Interviewer: The target is a DUF1652 domain-containing protein from Pseudomonas: MFLSALELRNIIESSFLPKRCQCTLTPELSMTIKVYSDRETDHLDLIKTGIDAKHLNGCREINELITELREDMQKRADVQPLHPDRKAL

The starting nanobody, numbered sequentially along its chain, is: QVQLVESGGGLVQAGGSLRLSCAASGSISSLGAMGWYRQAPGKQRELVATINYFGFTRYADSVKGRFTISRDNAKNTVYLQMNSLKPEDTAVYYCRHMGREGGEPYDYWGQGTQVTVSS

Here is the predicted structure of the unmutated complex.
């Protein structure tokens, strides 16, 4: 199964909804994925560059990429300072 | 013109099950994400579940293990199997279909279907 660039972009970008996601490809099939904050304009929750898109042509490969990106996005969130008003009950 | 039509809502006792369906009318790409949201009286609409074209799912913590989202890409239809229903699940459930068609974004909502769970 082969996916066009538009089909691949549509599937990946829609996998992060409701967050805005921008997926771009170079002619060399190097992919960049940006996931924007849903609360702050221009703030990125994730940027991943240098993704080799030559083999992103099936369900398994694409879903594994999405899983990895969501894990990376969670790791970035985990390094944020603790909220100063957090209290034990 | 694209319309999303929900079905399968109703009244059910706690511990029961319902299966919601949502079919897209009109011509839209099946490559987009589909999902279910709900809104209880006096509350904001919240995400219940989403599914991408290849079956990657996400769920709200409150429904994990009880609800299952699925889709039929050939019919451009999304489903929500709701098991072990609780009174807290009472809400209007909306389906949503988001993606791109010819490079242009789309974002469609259904009219909603009422789910009422009695104790």
């Amino acid at each position: 199964m082969f996916l066009s660039a538009l089909e691949l972009r549509n599937i990946i970008e829609s996998s992060f909804l409701p967050k805005r996601c921008q997926c771009t490809l170079t002619p060399e099939l190097s992919m960049t994925i940006k996931v924007y904050s849903d609360r702050e304009t221009d703030h990125l929750d994730l940027i991943k560059t240098g993704i080799d898109a030559k083999h992103l042509n099936g369900c398994r490969e694409i879903n594994e990429l999405i899983t990895e990106l969501r894990e990376d996005m969670q790791k970035r969130a985990d390094v944020q300072p603790l909220h100063p008003d957090r209290k034990a009950l | 013109q694209v319309q999303l039509v929900e079905s399968g809502g109703g009244l059910v006792q706690a511990g029961g099950s319902l299966r919601l369906s949502c079919a897209a009318s009109g011509s839209i790409s099946s490559l987009g994400a589909m999902g279910w949201y709900r809104q209880a009286p006096g509350k904001q609409r919240e995400l219940v579940a989403t599914i991408n074209y290849f079956g990657f799912t996400r769920y709200a913590d409150s429904v994990k293990g009880r609800f299952t989202i699925s889709r039929d890409n050939a019919k451009n239809t999304v489903y929500l199997q709701m098991n072990s229903l609780k009174p807290e699940d009472t809400a209007v459930y909306y389906c949503r279909h988001m993606g791109r068609e010819g490079g242009e974004p789309y974002d469609y909502w259904g009219q909603g279907t009422q789910v009422t769970v009695s104790s």

Designer: All structures and changes in binding here are predictions, not measurements.

Interviewer: The first round tries L31P/R58N on the nanobody. What happens?

Designer: Predicted binding is essentially unchanged, so the starting design remains the template. In CDR1, Pro31 rests against the target's Glu7 and Ile11, as leucine does. In CDR2, Asn58 removes a positive charge near the target's Arg70 but barely reaches that residue, so the effects may cancel.

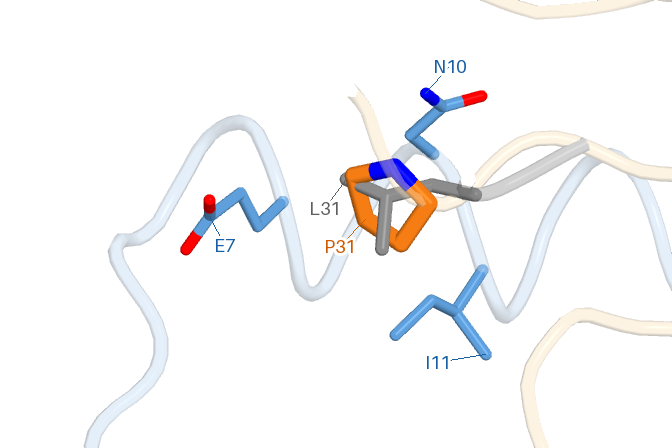
L31P beside Glu7, Asn10 and Ile11, with the old side chain gray, the new orange and target residues blue. Here and below, any dashes link polar atoms that lie close in one sampled model; the discussion ignores those that don't recur across predictions.

Interviewer: What about S29G/G55N?

Designer: A predicted gain, and this becomes the template. The contacts don't explain it: CDR1 position 29 loses a faint touch on the target's Asn10, while CDR2 position 55 still only grazes its Asn63.

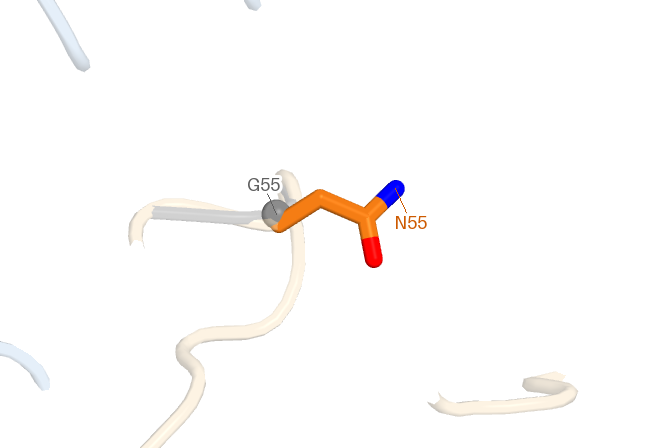
G55N, with no target residue close enough to draw.

Interviewer: And R58L/M98T?

Designer: The pair brings a predicted loss and is dropped. The nanobody docks differently, with Leu58 against the target's Asn63 and Ile66 instead of Arg70. In CDR3, Thr98 keeps methionine's contact with target Leu17 and adds Pro18.

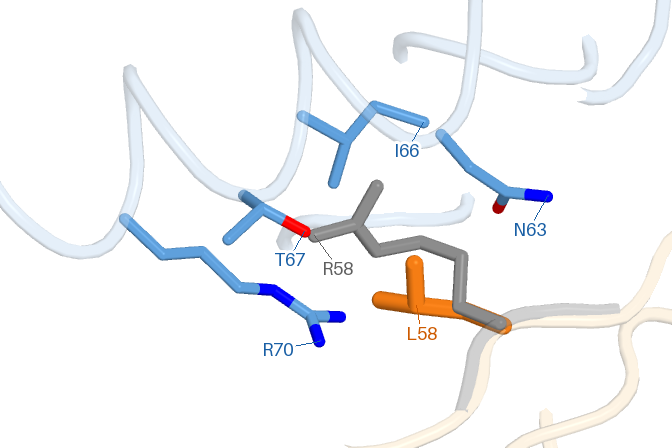
R58L near Asn63, Ile66, Thr67 and Arg70, with the old binder laid onto the new pose.

Interviewer: How does A33R/F56L do?

Designer: It gives a large predicted loss, with no reliable pose. In the template, CDR1's Ala33 sits against target Ser14, and CDR2's Phe56 covers Asn63, Ile66, Thr67 and Arg70. Arginine may be too bulky for alanine's place, but the mutations aren't separated.

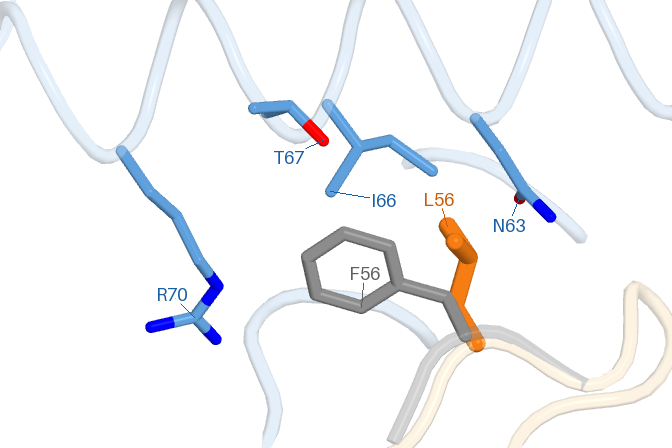
F56L near Asn63, Ile66, Thr67 and Arg70, with the variant laid onto the earlier pose.

Interviewer: Next is G32Y/F56I.

Designer: The predicted loss is large, and the placement uncertain. CDR1's Gly32 skims the target's Ser14, where a tyrosine ring might crowd the loop. Isoleucine may also fit Phe56's helical patch poorly.

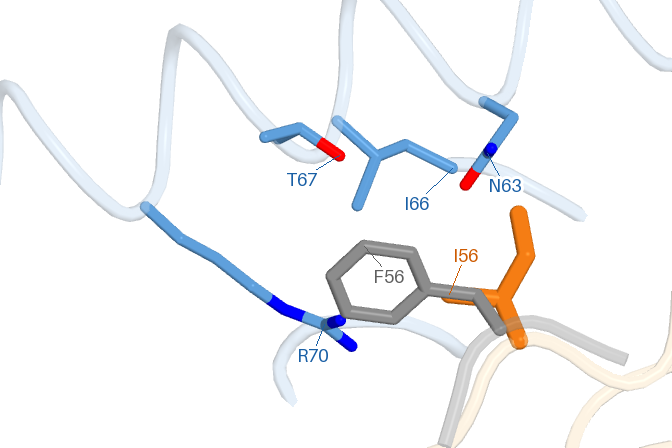
F56I near the target's Asn63, Ile66, Thr67 and Arg70.

Interviewer: What comes of Y53F/F54S/R96Y?

Designer: A large predicted loss, without a dependable complex. CDR2's Tyr53 leans on target Ile11, and CDR3's Arg96 hardly reaches Pro18. Neighbouring Tyr53, Phe54 fills a mostly hydrophobic patch of target Met1, Leu3, Ile11, Gly58, Cys59 and Ile62. Small, polar serine is a plausible culprit, though not isolated.

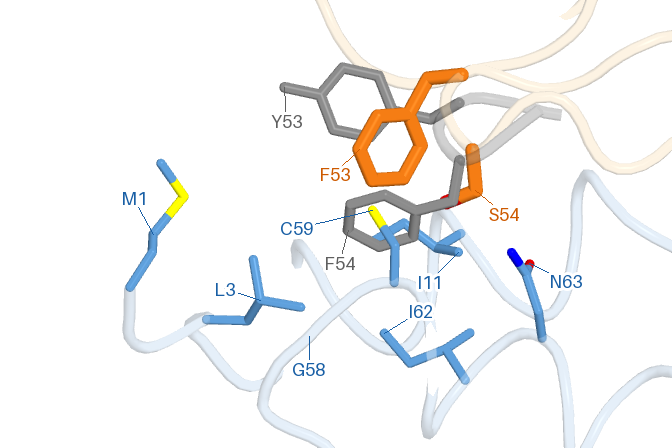
F54S and Y53F among the target's Met1, Leu3, Ile11, Cys59, Ile62 and Asn63.

Interviewer: And N52L on its own?

Designer: That single mutation causes a large predicted loss and leaves no convincing pose. Asn52, in CDR2, hydrogen-bonds to the target's Ser15 and Asn63, bridging two helices. Leucine is similar in size but its side chain cannot make those bonds, which likely explains the result.

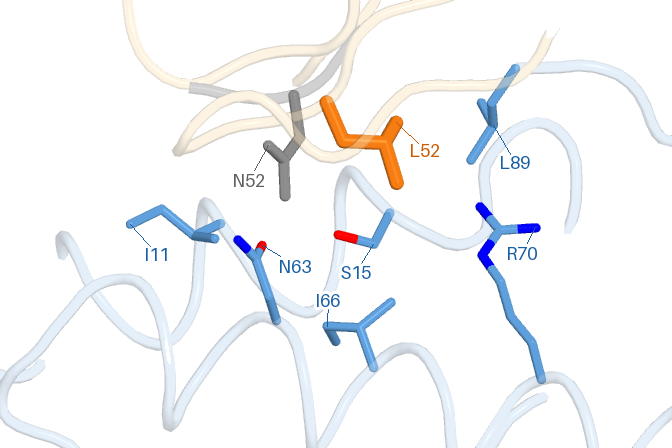
N52L near the target's Ile11, Ser15, Asn63, Ile66 and Arg70.

Interviewer: What about G32R/N52D/F56V?

Designer: Binding suffers a large predicted loss, with the docking unresolved. Aspartate keeps Asn52's shape but adds charge and loses the amide's hydrogen-bond donor. Arginine adds bulk near target Ser14, and valine offers less surface to Ile66. Any of these could contribute.

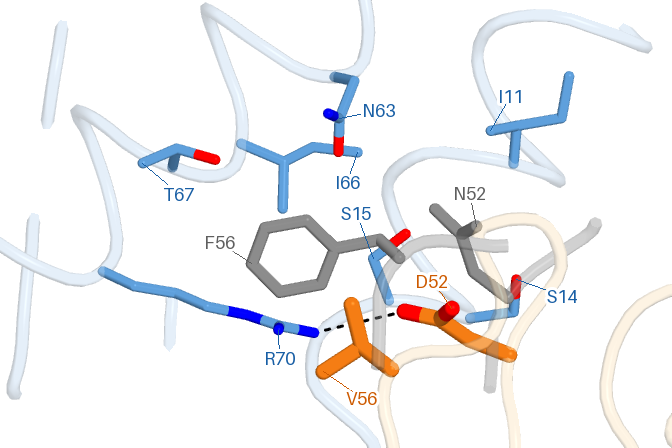
N52D and F56V near the target's Ser15, Asn63, Ile66 and Arg70.

Interviewer: Then L31I/F54E/R58I?

Designer: Another large predicted loss, so the round-two template stays. No trustworthy pose shows how the isoleucines meet the target's Ile11 and Arg70. Glu54 would put a charge into the hydrophobic patch, which is probably costly, though it isn't tried alone.

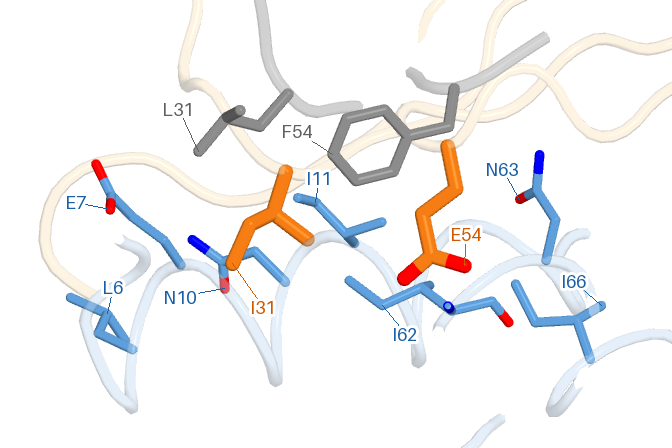
F54E and L31I near Glu7, Ile11, Ile62 and Asn63, with the variant laid onto the earlier pose.

Interviewer: How does R58F/R96H/M98R fare?

Designer: It earns a predicted gain and becomes the template. Phe58 lies against the target's Arg70, replacing like-charge repulsion with a ring that suits a cation. His96 reaches target Leu17, and Arg98 contacts both Ser14 and Leu17. Framework residues Tyr37 and Leu47 now meet target Pro18, although Asn52 loses its packing on Ser15. The credit belongs to the set.

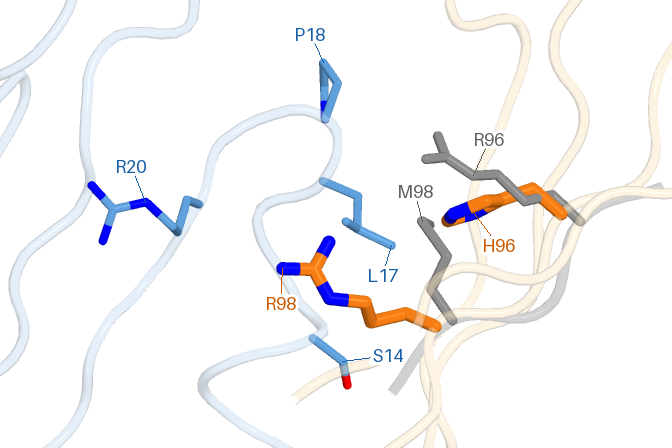
M98R and R96H near the target's Ser14, Leu17, Pro18 and Arg20.

Interviewer: What does H96Y do?

Designer: Tyrosine yields a predicted gain and is carried forward. It contacts the target's Leu17 as histidine does, perhaps more fully with its larger ring. Elsewhere, the nanobody's Ser30 and Ala33 gain backbone hydrogen bonds to Asn10 and Ser14, and its Arg100 reaches Leu6, while Tyr37 leaves Pro18.

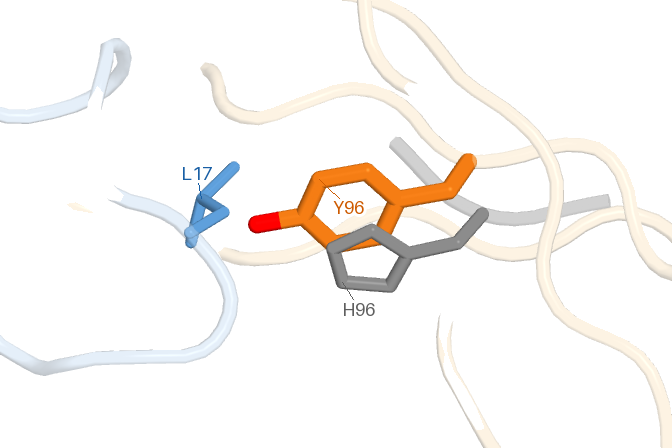
H96Y beside the target's Leu17.

Interviewer: And A33S/Y53F/F54L?

Designer: The result is a large predicted loss, with no credible pose. Serine adds a hydroxyl where Ala33 fits against target Ser14, and position 53 loses one beside Met1 and Ile11. Leu54 is hydrophobic but may underfill the ring's place. The cause can't be assigned.

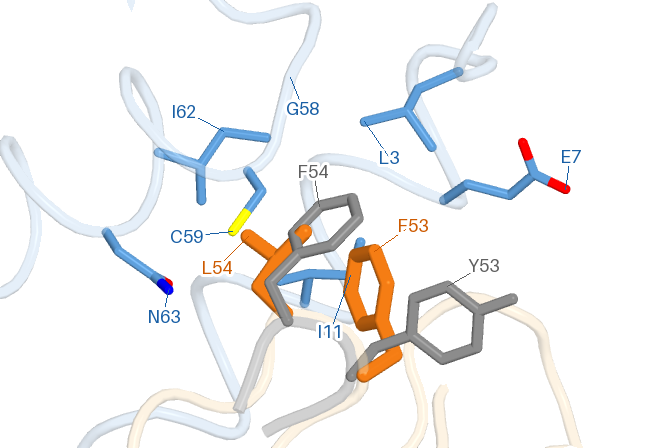
F54L and Y53F near Leu3, Ile11, Cys59 and Ile62, with the variant laid onto the earlier pose.

Interviewer: What about Y96I?

Designer: A predicted loss, so tyrosine stays. Isoleucine still contacts the target's Leu17, and Arg98 gains a hydrogen bond to the backbone of target Lys19. But the Ser30 bond to Asn10 and the Arg100 contact with Leu6 disappear, suggesting that position 96 influences how the other loop residues settle.

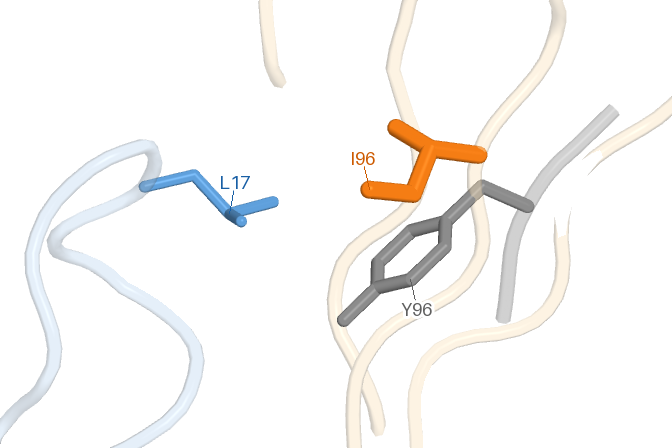
Y96I beside the target's Leu17.

Interviewer: Next comes L31K/T57P.

Designer: This pair makes a predicted gain and becomes the template. Lys31 keeps leucine's contacts with target Glu7 and Ile11, adds Leu3 and forms a salt bridge with Glu7. Its long chain and charged tip suit that mixed surface. CDR2 position 57 has no lasting contact either way, though proline might stiffen the loop and share the credit.

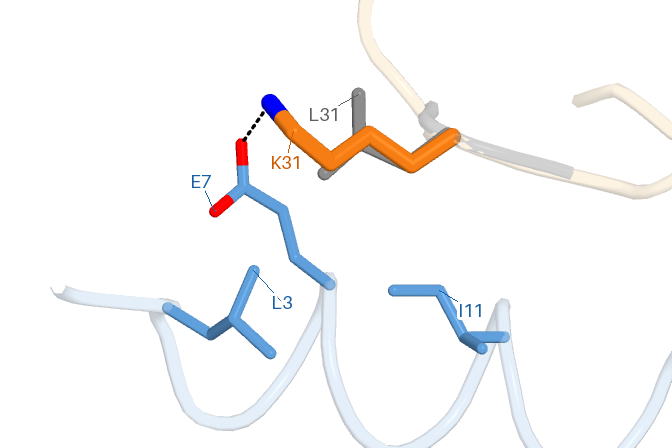
L31K beside the target's Leu3, Glu7 and Ile11.

Interviewer: And F56L/Y96H?

Designer: Together they give a predicted gain, and both are kept. Leu56 retains the target's Asn63, Ile66 and Arg70 but not Thr67, His96 only brushes Leu17, and Phe54 loses Gly58. These thinner contacts don't explain the gain. They do show that position 56 can manage without a ring, which casts more suspicion on A33R in round four.

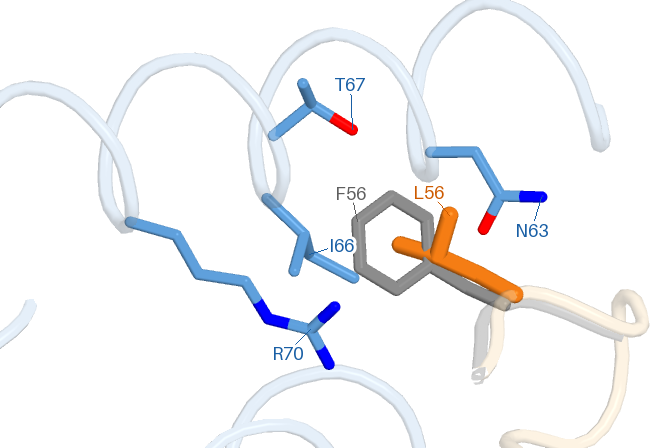
F56L near the target's Asn63, Ile66, Thr67 and Arg70.

Interviewer: What happens with K31I/G32A?

Designer: There is a predicted loss, and the template holds. Ile31 gives up the salt bridge to target Glu7 and the Leu3 contact, while Ala32 no longer grazes Ser14. Ser30 and Ala33 lose their backbone hydrogen bonds. A new backbone bond from Ile31 to Asn10 and a salt bridge from Arg100 to Glu13 apparently don't compensate.

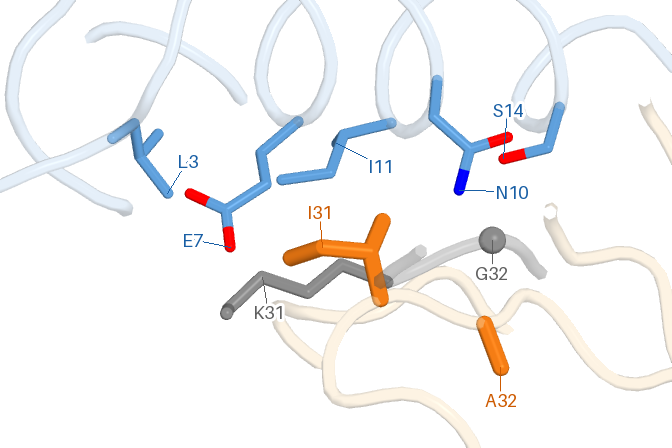
K31I and G32A near the target's Leu3, Glu7, Asn10, Ile11 and Ser14.

Interviewer: How about F54M/P57W?

Designer: It is set aside with a predicted loss. The pose shifts, and Met54 touches only target Leu3 and Glu7, leaving most of phenylalanine's patch. Pro57, which in this template makes a backbone hydrogen bond to Arg70, becomes a tryptophan against Cys59 and Asn63. That ring seems to take over part of Phe54's site.

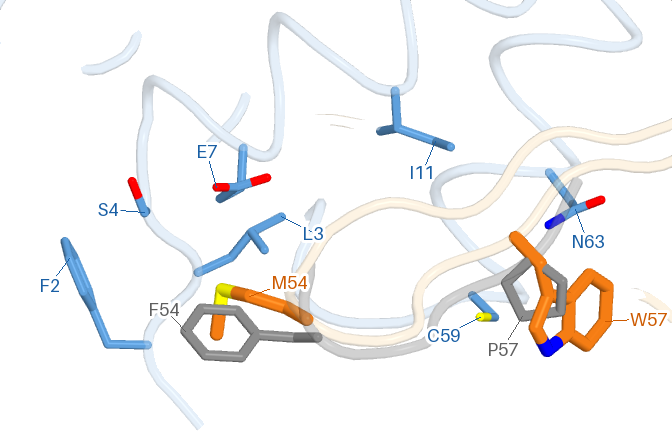
F54M and P57W near Leu3, Glu7, Cys59 and Asn63, with the old binder laid onto the new pose.

Interviewer: And L56R/P57V?

Designer: A large predicted loss. Arg56 hydrogen-bonds to the target's Thr67 but abandons leucine's packing on Asn63, Ile66 and Arg70, and its charge may be unwelcome near Arg70. Val57 loses the backbone bond. Arg100 trades its hydrogen bond to Asn10 for a salt bridge to Glu13, and Phe54 regains Gly58.

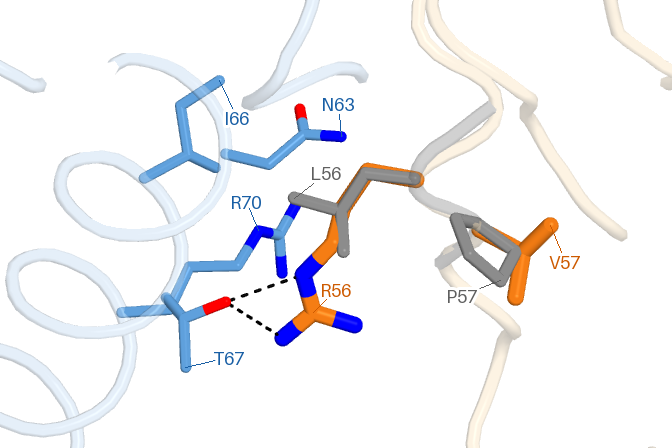
L56R and P57V near the target's Asn63, Ile66, Thr67 and Arg70.

Interviewer: Which design is best overall?

Designer: The round-fifteen template, carrying S29G/L31K/G55N/F56L/T57P/R58F/R96H/M98R. It shows a large predicted gain over the start, with a confidently modelled interface: QVQLVESGGGLVQAGGSLRLSCAASGSIGSKGAMGWYRQAPGKQRELVATINYFNLPFYADSVKGRFTISRDNAKNTVYLQMNSLKPEDTAVYYCHHRGREGGEPYDYWGQGTQVTVSS

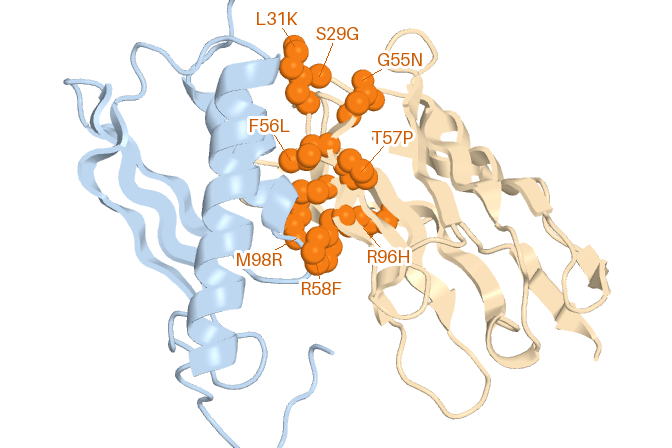
The final complex, target pale blue and binder pale orange, with side chains that differ from the start as orange spheres.

Interviewer: So what does this target want from a binder?

Designer: The predictions favor a CDR2 with Asn52 bridging the target's Ser15 and Asn63, Tyr53 against Ile11, and Phe54 filling the hydrophobic patch around Leu3, Ile11 and Ile62. Near target Ile66 and Arg70, they favor leucine or phenylalanine at binder position 56, followed by Pro57 and an uncharged ring at 58.

In CDR1, they favor Lys31 pairing with target Glu7, and small residues at 32 and 33 that let the backbone approach Asn10 and Ser14. In CDR3, Arg98 covers target Ser14 and Leu17, and Arg100 reaches Leu6 and Asn10. At 96, tyrosine beats histidine and isoleucine in single comparisons, though the best design carries histidine.

They argue against losing the amide at 52, replacing Phe54, adding bulk at 32 or 33, or putting arginine at 56. Apart from Asn52, those warnings rest on combined mutations, so they are less certain for any one position.